# Side-chain swaps in a minibinder against a bacterial UspA domain-containing protein

This site on a bacterial UspA domain-containing protein mixes nonpolar side chains with charged residues and exposed backbone groups. A binder has to cover the greasy surface without stranding the polar groups away from water.

Target sequence: MIYRPKAGDFKNKPTPLDDRGGMSQEKILVPLGPDSRDLKAVHHALALAKRVKARVYLLFFRDASLKHGTPSLVEDACTEVIQTACEDGLQVSYHISESNYEDELLSVIESKHIDLIVMNHTETGLEKAIRRIIPLISCQVVQVRDKNDINFLS

Starting binder, 65 residues: QSVREELARFFRNNRDALRAALGLLRILKREARKLKKAGNEEAAEEVRALKKVVERIIARFLSDL

All structures and outcomes here were computed rather than measured, and real binding may differ.

Initially, the binder's second helix ran from target V52 and E26 to the backbone around target S138. Its third helix and tail lay against target L48, R51, I150 and F152. Each design was compared with the working design, the best one so far.

## L to Y at position 25, L to Q at position 62

The modelled interface deteriorated sharply with these swaps. Binder L25 had rested on target Q140 and F152, and binder L62 on target L48 and I150. Glutamine may suit that nonpolar patch poorly, but the variant could not be placed reliably.

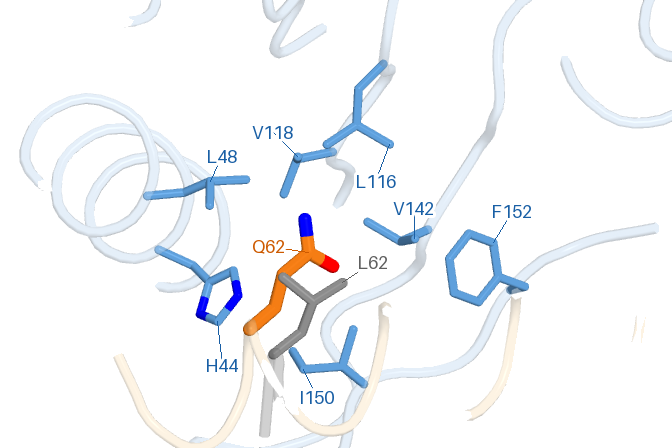
L to Q at position 62, overlaid on the earlier pose near target L48 and I150, with the old side chain gray, the new orange and target residues blue. Dashes in these pictures mark polar contacts in a single prediction; only those that persist from model to model count as bonds in the text.

## R to W at position 15, R to E at position 19, F to M at position 61

This combination made the modelled interface much worse, leaving no dependable pose. Binder R15 had contacted target V52 and K53, while binder F61 grazed target R51. Binder R19 had lain against target E26, which a glutamate might repel.

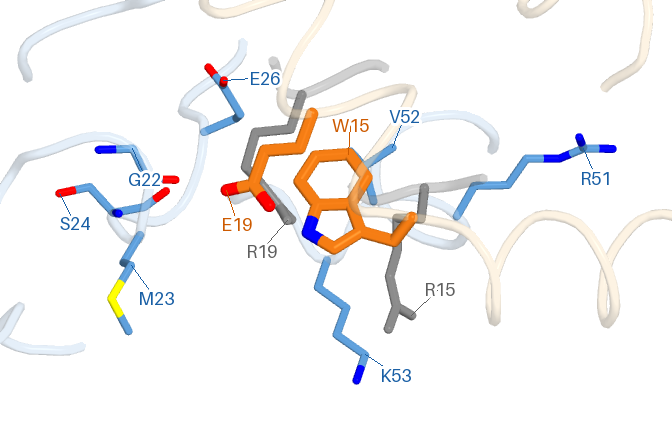
R to E at position 19 and R to W at position 15, near target E26, V52 and K53.

## D to N at position 16, L to F at position 18

The modelled interface improved greatly, and this became the working design. Binder F18 kept leucine's contact with target V52 and also reached L48, suggesting that the ring filled nonpolar space better. Binder N16 only brushed target M23. Binder L22, F61 and L62 gained packing against target L116, L48 and V142 respectively, though binder K51 lost its hydrogen bond to target Q140.

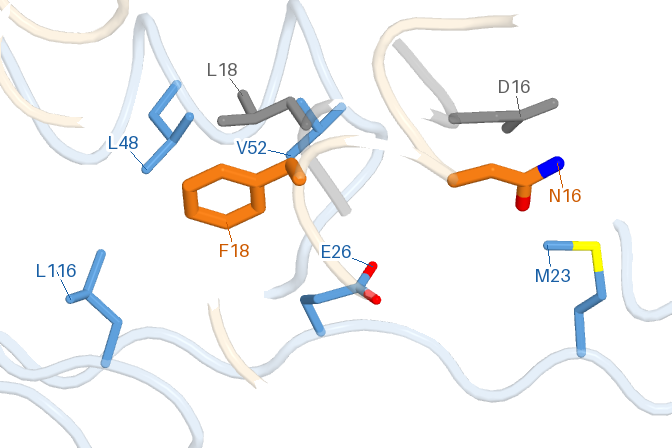
L to F at position 18 and D to N at position 16, near target M23, L48 and V52.

## R to E at position 15, L to F at position 25, F to L at position 61

A large deterioration of the modelled interface followed. Shrinking binder F61 may have cost packing on target L48 and R51, or binder F25 may have crowded target Q140 and F152. The pose was too uncertain to tell.

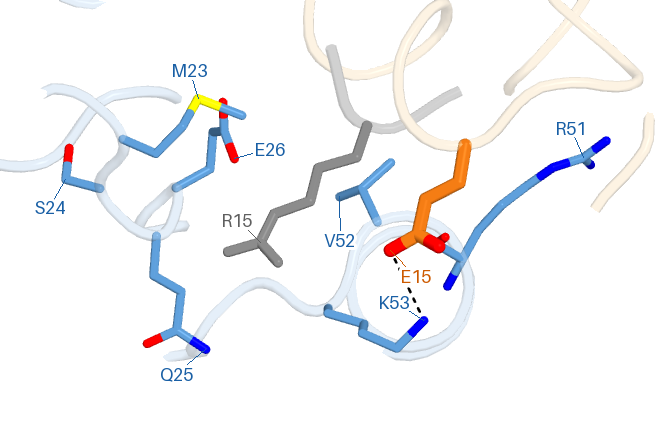
R to E at position 15, near target M23, V52 and K53.

## R to Y at position 19, L to Y at position 62

With both tyrosines, the modelled interface deteriorated severely and no clear pose emerged. Binder R19 had touched target E26. Binder L62 had nestled among target L48, V142 and I150, possibly too tight a space for tyrosine.

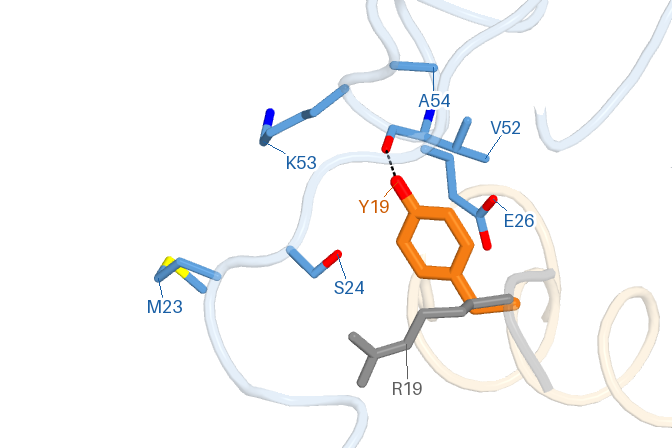
R to Y at position 19, near target E26 and V52.

## L to V at position 22, L to K at position 62

The modelled interface became far worse, with no trustworthy placement. Valine may have fallen short of target L116, which binder L22 had reached, and lysine would have brought charge to the nonpolar surroundings of binder L62.

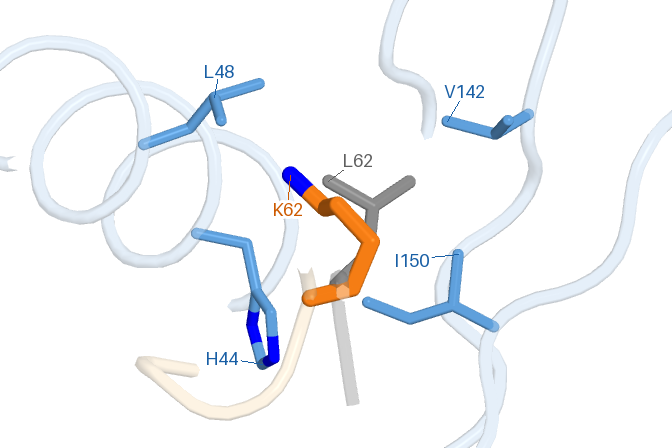
L to K at position 62, overlaid on the earlier pose near target L48, V142 and I150.

## K to M at position 29, R to L at position 30

This pair improved the modelled interface and was carried forward. Binder K29 had hydrogen-bonded to the backbone of target I134 and I137. Methionine instead lay against target S138, which binder L30 also grazed. Binder K51 regained its bond to target Q140, and binder R33 shifted a backbone bond from target P135 to I137. Those gains may have offset the lost salt bridge between binder R26 and target D115.

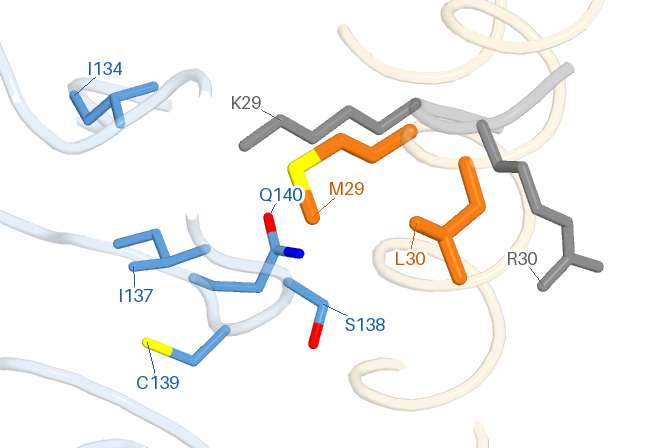
K to M at position 29 and R to L at position 30, near target I134, I137 and S138.

## F to Y at position 61, L to N at position 65

Here the modelled interface deteriorated greatly. Binder Y61 stayed on target L48 but traded packing on target R51 for a backbone hydrogen bond. Binder N65 lost leucine's hold on both residues, so reduced nonpolar cover was a plausible cause.

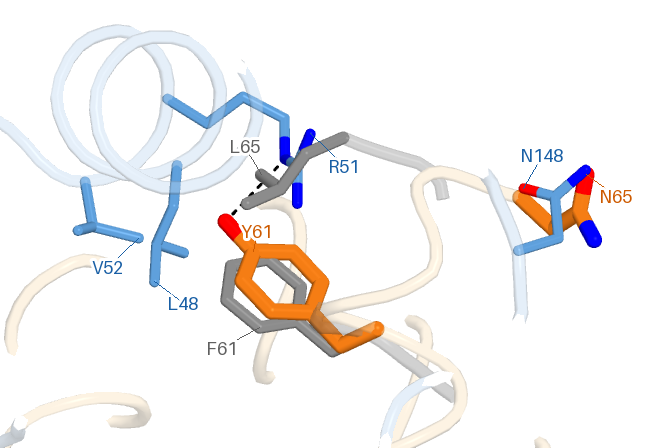
L to N at position 65 and F to Y at position 61, near target L48 and R51, with the old binder overlaid on the new pose.

## R to N at position 19, R to Y at position 26

Replacing these arginines left the modelled interface much poorer and the pose unresolved. Binder R19 had formed a salt bridge with target E26, which neutral asparagine could not retain. Binder R26 had leaned on target S138.

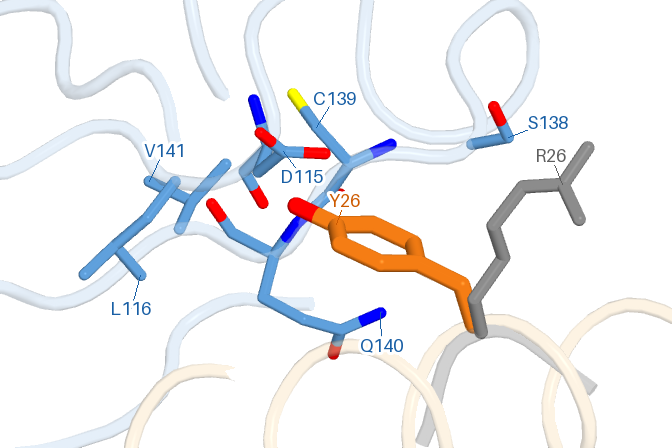
R to Y at position 26, overlaid on the earlier pose near target D115, S138 and Q140.

## R to H at position 19, R to N at position 26

The modelled interface deteriorated. Binder H19 hydrogen-bonded to target E26, and binder N26 to target Q140 and the S138 backbone. These bonds apparently did not make up for binder R19's salt bridge and its bond to the target S24 backbone.

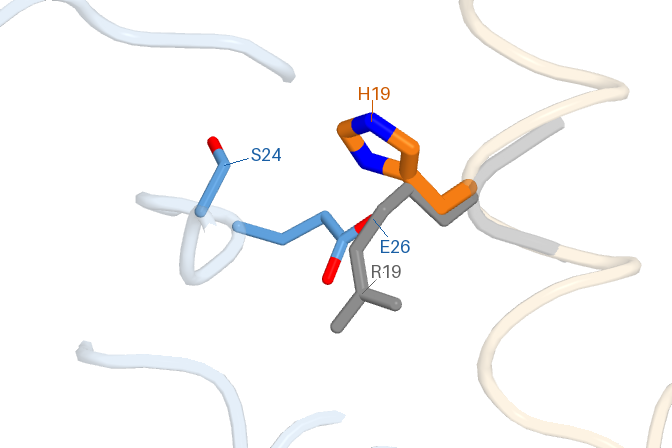
R to H at position 19, near target S24 and E26.

## R to L at position 26, L to E at position 62

These swaps worsened the modelled interface drastically, and no reliable pose remained. Burying glutamate against target L48 and I150 was probably costly, although replacing binder R26 beside target S138 may have contributed.

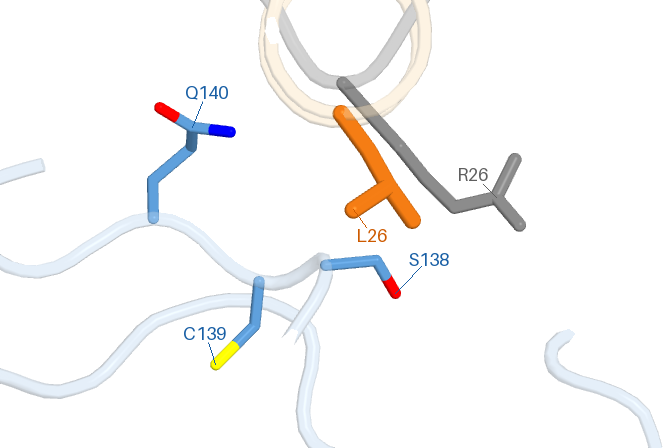
R to L at position 26, overlaid on the earlier pose near target S138 and Q140.

## L to Y at position 25, E to W at position 55

The modelled interface deteriorated steeply. Binder L25 and E55 had both touched target F152, where bulky rings may not have fitted. No credible pose was available to confirm this.

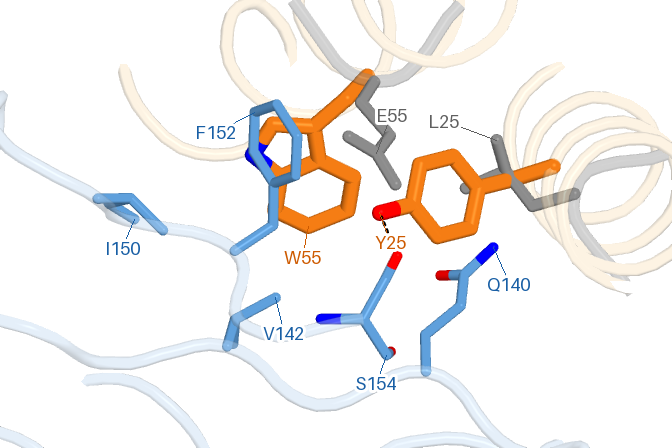
L to Y at position 25 and E to W at position 55, near target Q140 and F152.

## R to S at position 12, E to V at position 55

This design gave a poorer modelled interface. Binder S12 gained a hydrogen bond to target R51, and binder V55 stayed on target F152. The cost may have been indirect: binder K51 lost its bond to target Q140, and binder F61 its packing on target R51.

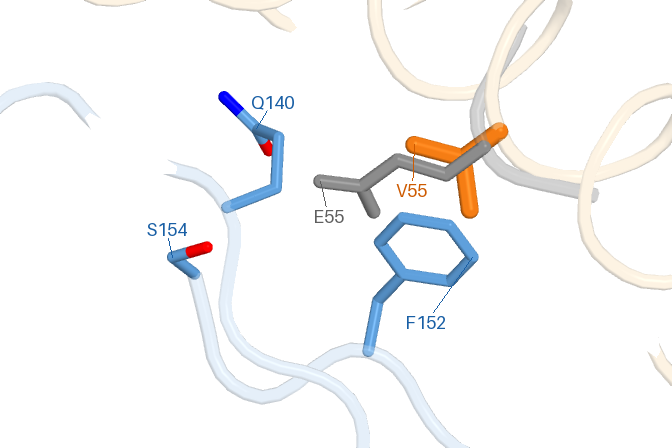
E to V at position 55, near target Q140 and F152.

## L to N at position 25, M to R at position 29

The modelled interface suffered a large deterioration. Binder N25 hydrogen-bonded to target Q140 but no longer packed against F152. Binder R29 bonded to the backbone of target I134 and I137, while binder R33 lost contacts with target P135 and I137, suggesting that the arginines competed.

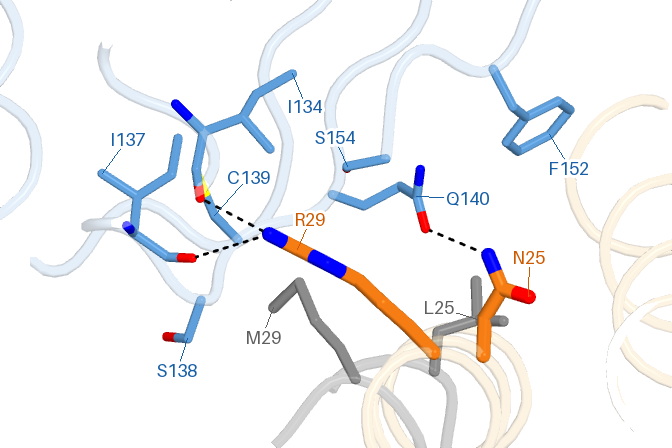
M to R at position 29 and L to N at position 25, near target I134, I137 and Q140.

## R to K at positions 15 and 19, L to A at position 25

The modelled interface improved, and all three swaps entered the working design. Binder K15 stayed on target V52 without arginine's close approach to the like-charged target K53, while binder K19 preserved the salt bridge to target E26. Binder A25 touched target Q140 but not F152. Smaller side chains may have let the helices settle, since binder A59, F61 and L62 gained packing on target I150, V52 and V142 respectively. No swap was tested alone.

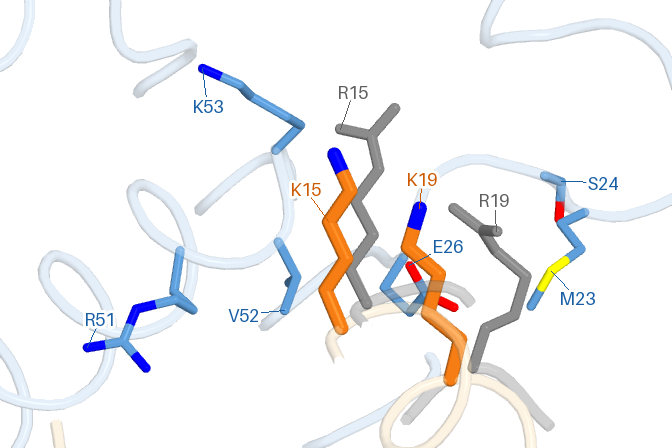
R to K at positions 15 and 19, near target E26, V52 and K53.

## F to Y at position 18, L to M at position 65

With this pair, the modelled interface deteriorated. Binder M65 kept leucine's contacts and added target H44. Binder Y18 stayed on target L48 and hydrogen-bonded to target E26, perhaps displacing binder K19, whose salt bridge disappeared.

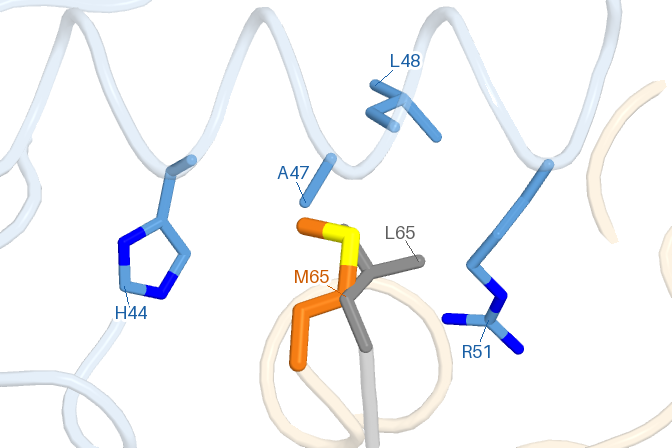
L to M at position 65, near target H44, A47, L48 and R51.

## E to Q at position 55, L to N at position 65

The two amides worsened the modelled interface. Binder Q55 bonded to target Q140 as binder K51 let go of it. Binder N65 only skimmed target A47 and R51, where leucine had covered both and L48, again suggesting a cost from lost packing.

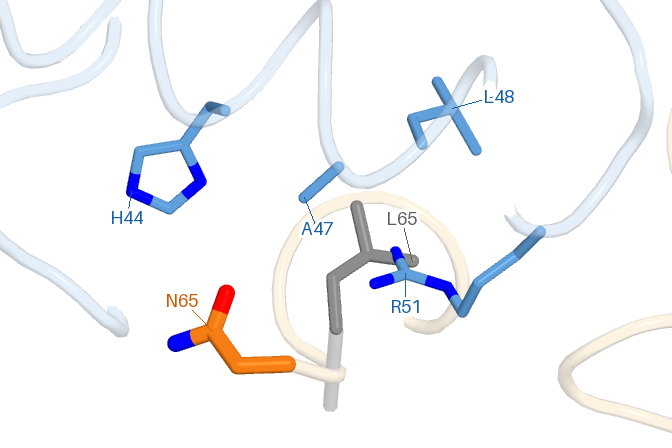
L to N at position 65, near target A47, L48 and R51.

## The resulting design and what the target favors

The best design combined R to K at positions 15 and 19 and L to A at position 25 with the previously retained binder N16, F18, M29 and L30. Its interface was confidently predicted and far better than the starting one.

Final sequence: QSVREELARFFRNNKNAFKAALGLARILMLEARKLKKAGNEEAAEEVRALKKVVERIIARFLSDL

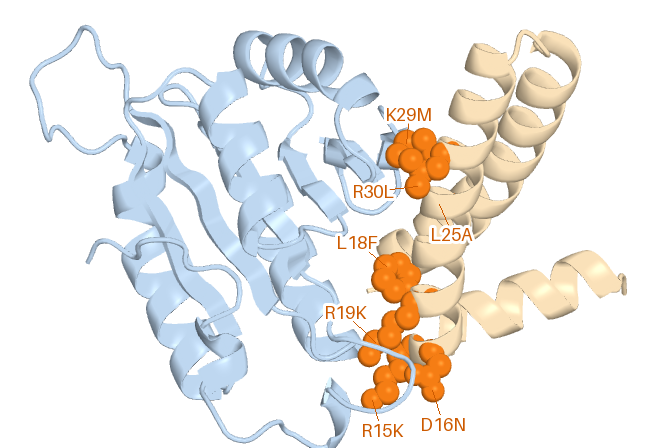
The final complex, with the target pale blue, the binder pale orange and changed side chains as orange spheres.

The predictions favored a nonpolar core of binder F18, F61, L62 and L65 around target L48, supported by binder L22 on target L116 and binder I58 on target F152. Around it, they favored a positive residue at binder position 19 for target E26, lysine at binder position 15, a small aliphatic residue at binder position 25, and binder M29 and L30 beside target S138.

They disfavored designs with polar or charged residues at binder position 62, asparagine at 65, aromatic rings at 25, or tyrosine at 18 or 61. Because swaps always came in groups, each preference was an inference. Overall, new hydrogen bonds tended not to repay lost packing on target L48 or a lost salt bridge to target E26.